Nanobody design against ureidoglycolate lyase

Target, a bacterial ureidoglycolate lyase: MSQPITLTIEPLTQTAFAPYGDVIETEDRDSMPMNAGMAQRFHALADVDVIGEEGRGIISLVEAKLFEMPKTVTFVERHPLGSQAFIPMDDTPFLVVVAPPTDKVDLNQMKAFITNGRQGINYHRGTWHHVLLTPFAPMRFICVDRAGKGNNCEEFWFSEGEQPYLSQS

Starting nanobody, numbered sequentially rather than by an antibody scheme: QVQLQESGGGLVQAGGSLRLSCAASGSTSSILAMGWYRQAPGKQRELVAVIFKRIPNYADSVKGRFTISRDNAKNTVYLQMDSLRPEDTAVYYCNAATLGGRLRWYWGQGTQVTVSS

A model of the two together, with the target as the first chain:
């Protein structure tokens, strides 16, 4: 009988997130002046990756309700035809659960992160992820991802009793 | 590292009020958010309210009736419950989310709230 893994929830950093995606943030990032010095541009924090027939980048808004923390990760999904960015419109932290973009979900490399209120994320194409977890407030996000033909959503559902456990104590 | 102690539960008639308190002790400087959950017999534990920094948020079922507040000097969170209904009957658990090297949740032992019709 296998035991489900326990995922600790750690602070989000680009170094830790690199196998899964990009952290969208300004702290300690290069910038360039624009608008005669009245603005700073933090250029190219992530690429919008789009492939497949009629693929194009699109911008959406996502309104996430206050979401009680689940005890376990029941499933993950991935988008094999494009990246997916979520950029919060307020300074509230949120949680993400990811696995690398391998053909099968690699349980040994699953990770859980908490943002610091000033960070968005961009999942690289094919990164396995759980739903947005917003346990502190309802949140609004700018979402940048793909529209086009083809199947851009693959799901993997864990069996009951084998679901990764999110550490809550 | 954080211990939570609830108080204020009891028996009350429908339409009445109760005020729950939860005092935090220990490594309280790492507390990110505090909140209240509840669990009725035979049901899953559900979120009631959370306060992050100074901003409260509520489950839809309690909006307008419950108020969460926090006294940072006392490391205490309160839940004012007004216009109570029989379906509010549950064990109410205080919760604190802390962030040190990782995010952790701490829970109190729970306090019973019973609302009679």
């Amino acid at each position: 009988m296998s035991q489900p893994i326990t995922l600790t929830i750690e602070p989000l950093t680009q170094t830790a997130f690199a196998p899964y995606g990009d952290v969208i943030e300004t702290e300690d990032r290069d910038s360039m002046p624009m608008n005669a010095g009245m603005a700073q541009r933090f250029h190219a924090l992530a690429d919008v990756d789009v492939i497949g027939e009629e693929g194009r980048g699109i911008i959406s808004l996502v309104e996430a309700k206050l979401f009680e923390m689940p005890k376990t990760v029941t499933f993950v999904e991935r988008h094999p035809l494009g990246s997916q960015a979520f950029i919060p419109m307020d300074d509230t932290p949120f949680l993400v659960v990811v696995a690398p973009p391998t053909d099968k979900v690699d349980l040994n490399q699953m990770k859980a992160f908490i943002t610091n209120g000033r960070q968005g994320i961009n999942y690289h194409r094919g990164t396995w992820h759980h739903v947005l977890l917003t346990p502190f407030a309802p949140m609004r996000f700018i979402c940048v991802d793909r529209a086009g033909k083809g199947n851009n959503c693959e799901e993997f559902w864990f069996s009951e009793g084998e679901q990764p456990y999110l550490s809550q104590s | 590292q954080v211990q939570l102690q609830e108080s204020g539960g009891g028996l009350v008639q429908a339409g009445g009020s109760l005020r729950l308190s939860c005092a935090a002790s220990g490594s309280t400087s790492s507390i990110l958010a505090m909140g209240w959950y509840r669990q009725a017999p035979g049901k899953q534990r559900e979120l009631v309210a959370v306060i992050f920094k100074r901003i409260p948020n509520y489950a839809d079922s309690v909006k307008g009736r419950f108020t969460i507040s926090r006294d940072n000097a006392k490391n205490t969170v309160y839940l004012q419950m007004d216009s109570l209904r029989p379906e509010d009957t549950a064990v109410y658990y205080c919760n604190a989310a802390t962030l040190g090297g990782r995010l952790r949740w701490y829970w109190g032992q729970g306090t019973q709230v019973t609302v009679s019709s």

All structures and binding effects described here are computed predictions, and none comes from a laboratory measurement.

1. Is predicted binding better after K53Y and W105H, or not? Result: Not. It is far worse than the baseline, the best design so far. In the baseline, the binder's Lys53 (CDR2) forms a salt bridge with the target's Asp91, and its Trp105 (CDR3) packs against target Ile9, Met69 and Gln168. Tyrosine lacks lysine's charge, and histidine offers less nonpolar surface than tryptophan. Either could matter, but the mutant cannot be placed reliably on the target.

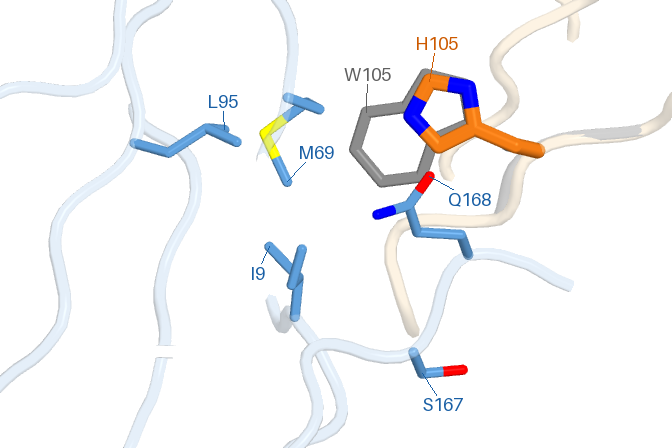
W105H overlaid on the baseline pose near Ile9, Met69 and Gln168, with the old side chain gray, the new one orange and target residues blue. These views use one predicted model apiece and draw its polar contacts as dashes; the discussion ignores those that don't recur across predictions.

2. Say we engineer F52I and L103Y into the binder. Is the prediction a gain, a loss or no real change? Result: A large loss. In CDR2, Phe52 covers target Thr92, Pro93 and Phe136, while the smaller Ile52 misses Thr92. In CDR3, Tyr103 keeps leucine's backbone hydrogen bond to target Ile9 and its packing with Ile9, Leu95 and Ile114, and also reaches Phe136. The missing ring at 52 or the extra bulk at 103 may be responsible.

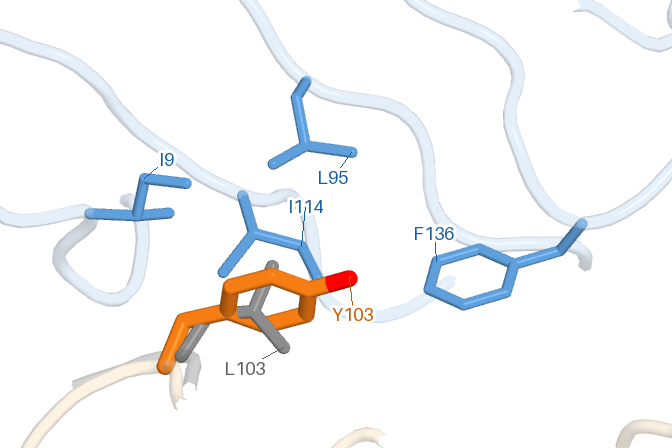
L103Y beside target Ile9, Leu95, Ile114 and Phe136.

3. If the N57D and L99D mutant were made, would it be expected to lose grip on the target? Result: Yes, its predicted grip loosens greatly, and its position is uncertain. The baseline's Asn57 (CDR2) hydrogen-bonds to the backbone of target Phe136 and lies against Ala137 and Pro138. Its Leu99 (CDR3) rests on target Ile114. Both changes put a negative charge beside nonpolar groups, which plausibly costs hydration with little in return.

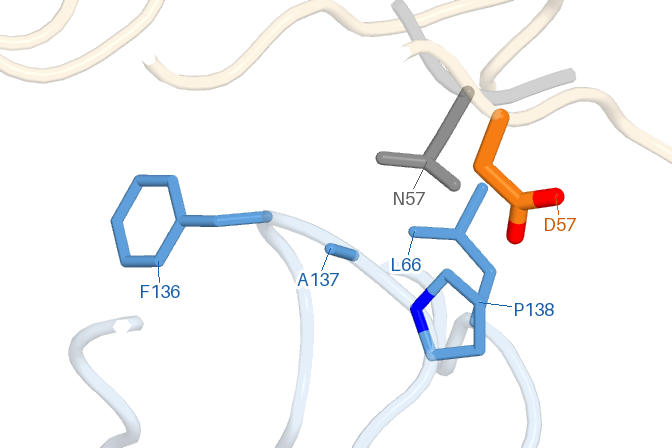
N57D with target Leu66, Phe136, Ala137 and Pro138.

4. What do P56T and W105L do to the binder's predicted affinity? Result: They lower it sharply, leaving no trustworthy model of the complex. Pro56 in CDR2 has no lasting target contact, though proline may help hold the loop's shape. Leucine at 105 stays hydrophobic but lacks the broad ring that meets target Ile9, Met69 and Gln168. The two effects cannot be separated.

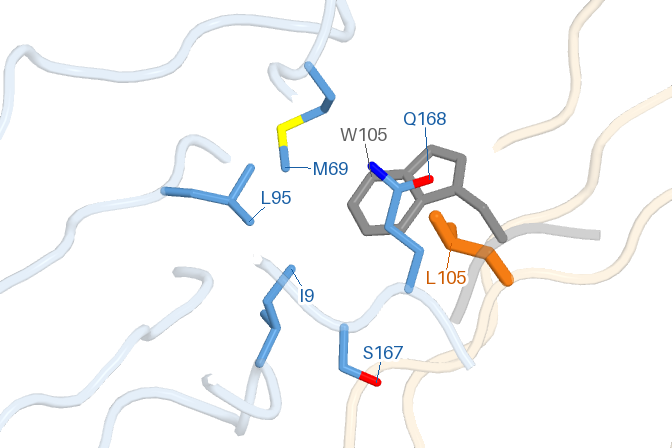
W105L among target Ile9, Met69, Leu95 and Gln168.

5. Is modelled binding better after L99Y and R102H, both in CDR3, or not? Result: Not. It is worse. Tyr99 keeps leucine's contact with target Ile114 and adds Pro11. His102 keeps arginine's contact with target Thr8 and adds Glu10. The contacts do not explain the decline, which shows that touching more residues need not improve a design.

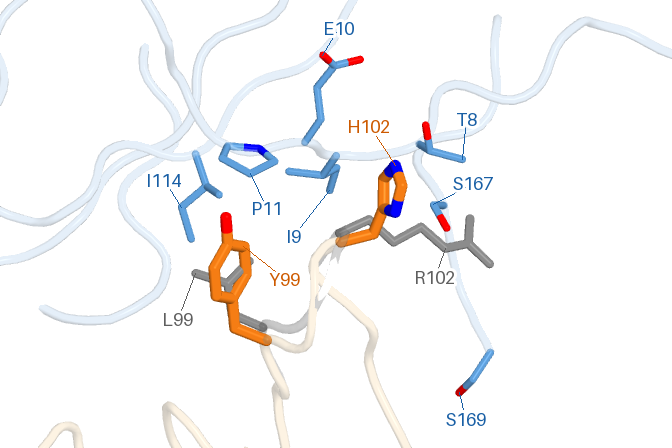
R102H and L99Y near target Thr8, Glu10, Pro11 and Ile114.

6. Say we engineer W105Y into the binder. Do the models give a gain, a loss or no real change? Result: Gain, and this mutant becomes the baseline. Tyr105 still packs against target Met69 and Gln168 and adds a backbone-to-backbone hydrogen bond with Gln168. It gives up Ile9, and the binder's Leu103 loses touch with target Leu95. A slimmer six-membered aromatic ring may let the backbones approach while preserving useful packing.

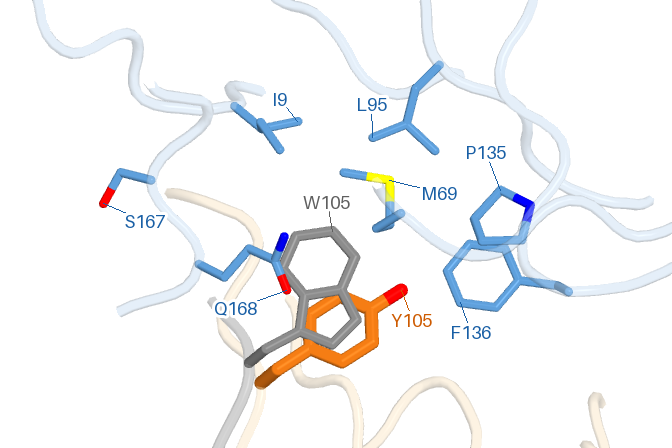
W105Y with target Ile9, Met69, Leu95 and Gln168.

7. If the V50M and L103I mutant were made, would its modelled grip slip? Result: Yes, it loosens greatly, with no dependable binding pose. The baseline's Val50 (CDR2) sits against target Leu66 and Phe136, where a longer methionine could crowd the interface. Its Leu103 packs against target Ile9 and Ile114 and pairs with the Ile9 backbone. Isoleucine branches closer to the main chain and might disturb that fit. Neither change is tested alone.

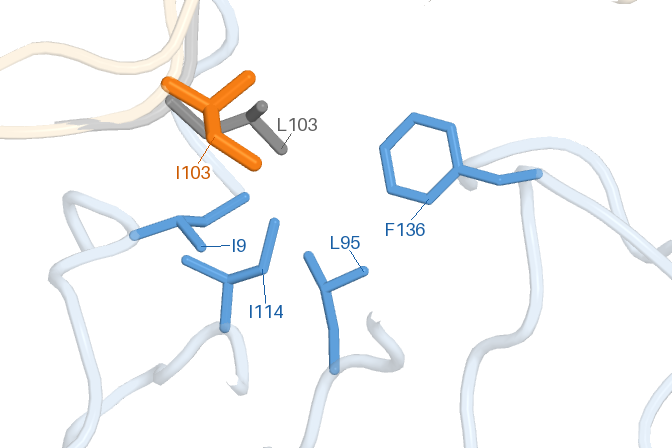
L103I superimposed on the baseline pose, with target Ile9, Leu95, Ile114 and Phe136.

8. What does L103D do to the computed affinity? Result: It lowers it sharply, and the binder's placement becomes uncertain. This single change shows how sensitive the position is. Leucine's neighbors, target Ile9 and Ile114, are hydrocarbon side chains with nothing to offer a carboxylate. Losing the packing and pushing a charge into that patch probably both hurt.

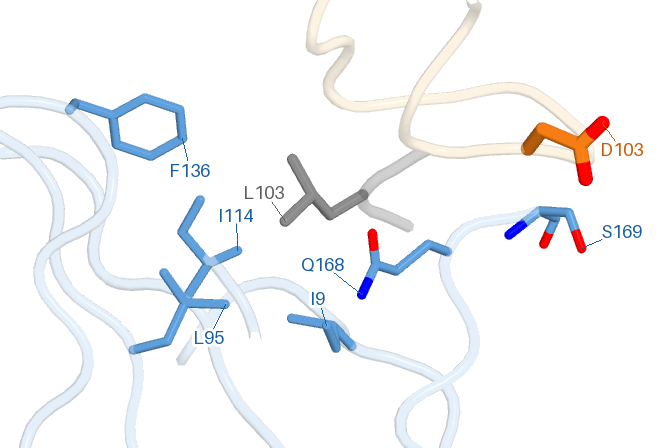
L103D superimposed on the baseline pose near target Ile9, Leu95, Ile114 and Phe136.

9. Is predicted binding better after Y58K and L103I, or not? Result: Not. It is far worse, and no reliable pose emerges. The baseline's Tyr58 (CDR2) only grazes target Leu66, whereas Leu103 has both packing and a backbone bond at target Ile9. Both mutants carrying L103I fare badly, suggesting that leucine's shape matters as well as its hydrophobicity. Still, the new charge at 58 could contribute.

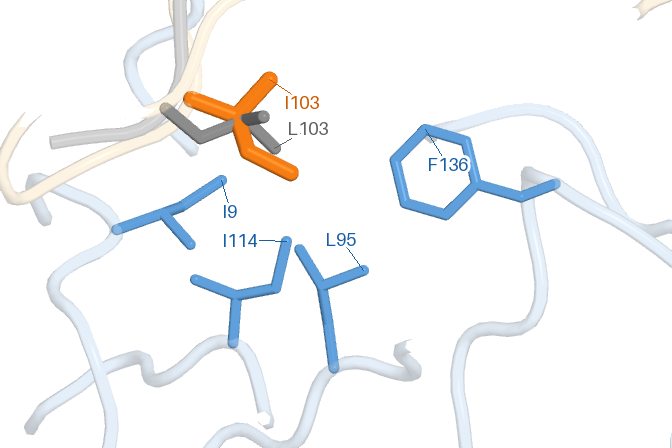
L103I laid over the baseline pose beside target Ile9, Leu95, Ile114 and Phe136.

10. Say we engineer Y58Q and R102N into the binder. Should we expect a gain, a loss or no real change? Result: No real change is predicted, and the baseline stands. Gln58 drops the faint contact with target Leu66. In this baseline, Arg102 touches target Thr8 and hydrogen-bonds to the Ser169 backbone, while Asn102 lies against Ile9 and Glu10 instead. The binder's Leu32 also picks up target Pro93. These exchanges may balance, and neither original side chain appears indispensable.

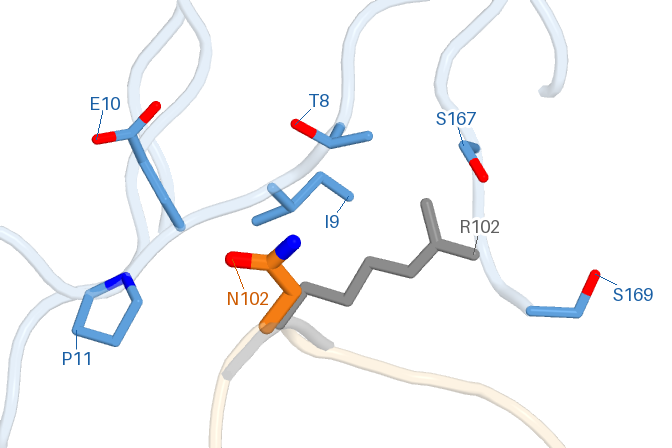
R102N near target Thr8, Ile9, Glu10 and Ser169.

11. If the F52Y and N57S mutant were made, would it be predicted to lose grip? Result: No, its modelled grip tightens, and both changes join the baseline. Tyr52 keeps an aromatic ring against target Thr92 and Pro93 but leaves Phe136. Where Asn57 packs against target Ala137 and Pro138, Ser57 just brushes them, along with Leu66 and Phe136. A smaller residue may let CDR2 settle more comfortably, but the contacts show no clear cause and neither change earns the credit alone.

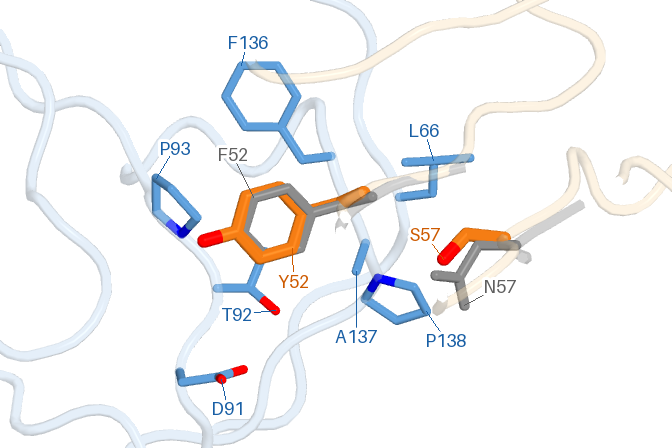
F52Y and N57S with target Leu66, Thr92, Pro93, Phe136, Ala137 and Pro138.

12. What does V50H do to the expected affinity? Result: It lowers it sharply. His50 keeps valine's contact with target Phe136 and gains a hydrogen bond to the Pro135 backbone, but loses Leu66. The new bond apparently cannot pay for a larger, polar ring in a nonpolar site. A preference for compact valine would also fit the mutant containing V50M.

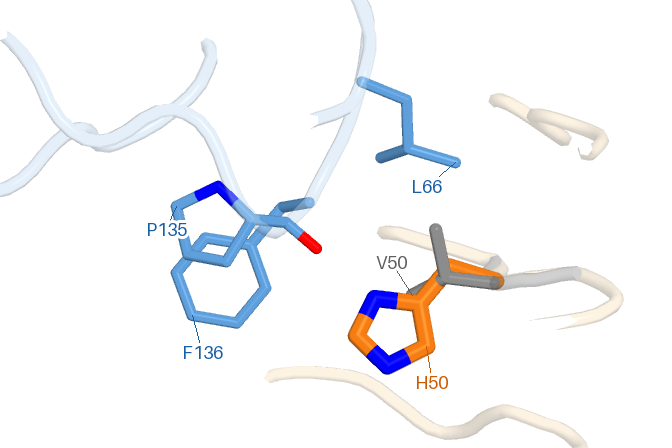
V50H beside target Leu66, Pro135 and Phe136.

13. Is computed binding better after S57N and R102T, or not? Result: Not. It is far worse. Restoring Asn57 exchanges serine's light touches for packing on target Ala137 and Pro138. Thr102 meets target Ile9 instead of arginine's partner, Thr8. Earlier baselines tolerate Asn57, and the mutant with Asn102 holds steady, so these contacts do not readily account for so large a drop.

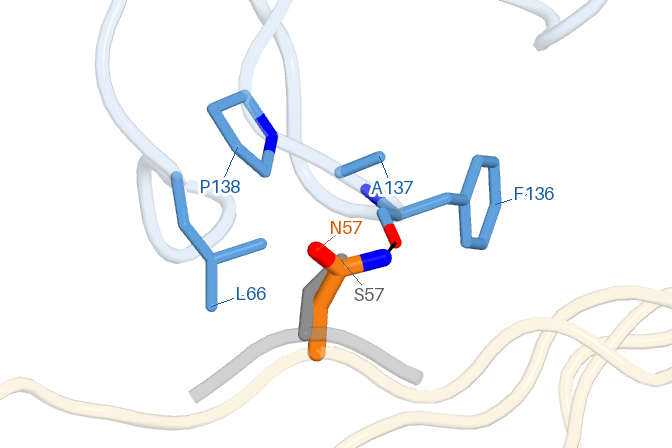
S57N with target Leu66, Phe136, Ala137 and Pro138.

14. Say we engineer L32R and S57I into the binder. Is a gain, a loss or no real change predicted? Result: A large loss, with the binding pose in doubt. Leu32 in CDR1 packs against target Phe136, and arginine brings a long, charged side chain to that hydrophobic contact. Isoleucine adds branched bulk where Ser57 skims target Leu66 and the Phe136 to Pro138 loop. Either could disrupt the fit around Phe136.

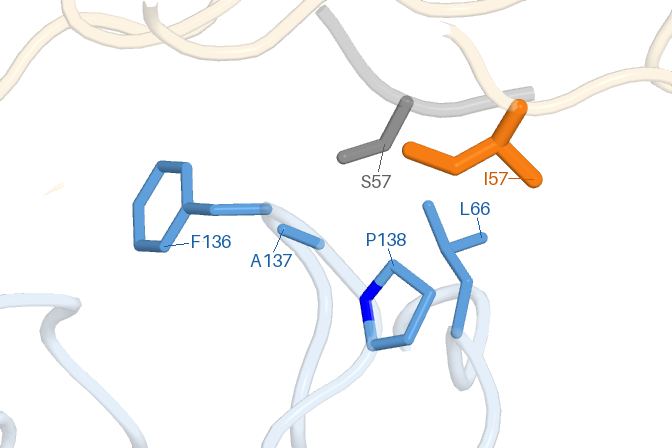
S57I near target Leu66, Phe136, Ala137 and Pro138.

15. If the G100A mutant were made, would it be expected to lose grip? Result: No, its predicted grip stays about the same, and the change is not kept. Gly100 in CDR3 makes only glancing contact with target Pro11, and Ala100 has no consistent partner. The loop seems to accept a methyl group here without benefiting from it.

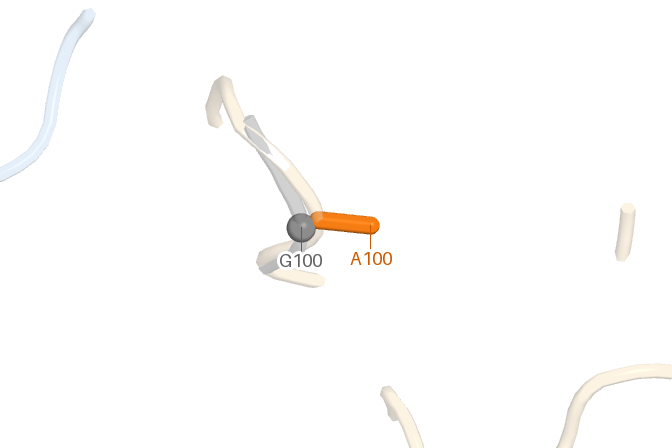
G100A, with no target residue close enough to draw.

16. What do I55E and G100A do to the predicted affinity? Result: They raise it, and both are kept. Neither isoleucine nor glutamate at CDR2 position 55 contacts the target steadily, and Ala100 again loses the slight touch on target Pro11. Because G100A alone is neutral, the gain points to I55E, by itself or in combination. Glutamate may suit a solvent-facing position better, but the contacts offer no explanation.

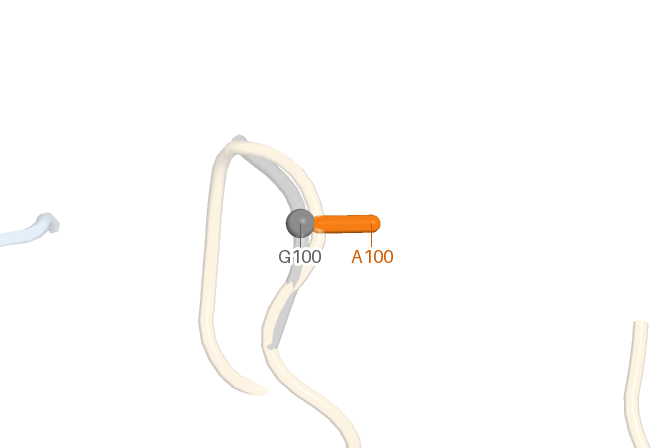
G100A, with no target residue near enough to be shown.

The best design overall carries F52Y, I55E, N57S, G100A and W105Y. It is predicted to bind far better than the starting nanobody, and its interface is modelled with confidence.

Final sequence: QVQLQESGGGLVQAGGSLRLSCAASGSTSSILAMGWYRQAPGKQRELVAVIYKREPSYADSVKGRFTISRDNAKNTVYLQMDSLRPEDTAVYYCNAATLAGRLRYYWGQGTQVTVSS

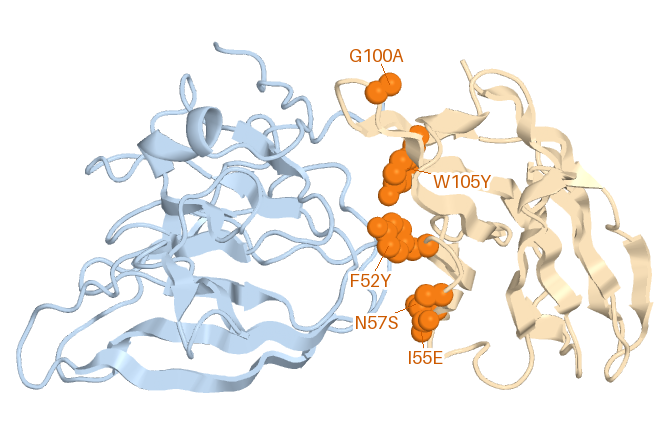
The whole final complex, with the target pale blue, the binder pale orange and the side chains that differ from the start as orange spheres.

What does this target want from a binder? The predictions favor compact, nonpolar side chains around the target's loop residue Phe136, supplied by the binder's Leu32, Ala33, Val50 and Ala97. Val50 also meets target Leu66, and the framework residues Leu47 and Tyr37 extend the interface to target Glu68. In CDR2, the favored pairing is tyrosine at 52, over target Thr92 and Pro93, with a small serine at 57.

In CDR3, the predictions favor leucine at 103, bonded to the backbone of target Ile9 and packed against Ile9 and the strand residues Leu95 and Ile114. Leu99 also covers Ile114. Tyrosine suits 105, where it meets target Met69 and pairs with the Gln168 backbone. Arg102 and Arg104 reach target Ser169, although 102 allows some variation. Away from steady contact, glutamate at 55 is favored and 100 accepts glycine or alanine.

The clearest changes to avoid are aspartate at 103 and histidine at 50. Evidence from paired changes also argues, less firmly, against charges at 32, 57 and 99, isoleucine at 52, 57 or 103, methionine at 50, tyrosine at 103, and histidine or leucine at 105. Overall, the models favor side chains that fit the nonpolar patches, and an extra contact or hydrogen bond does not guarantee a gain.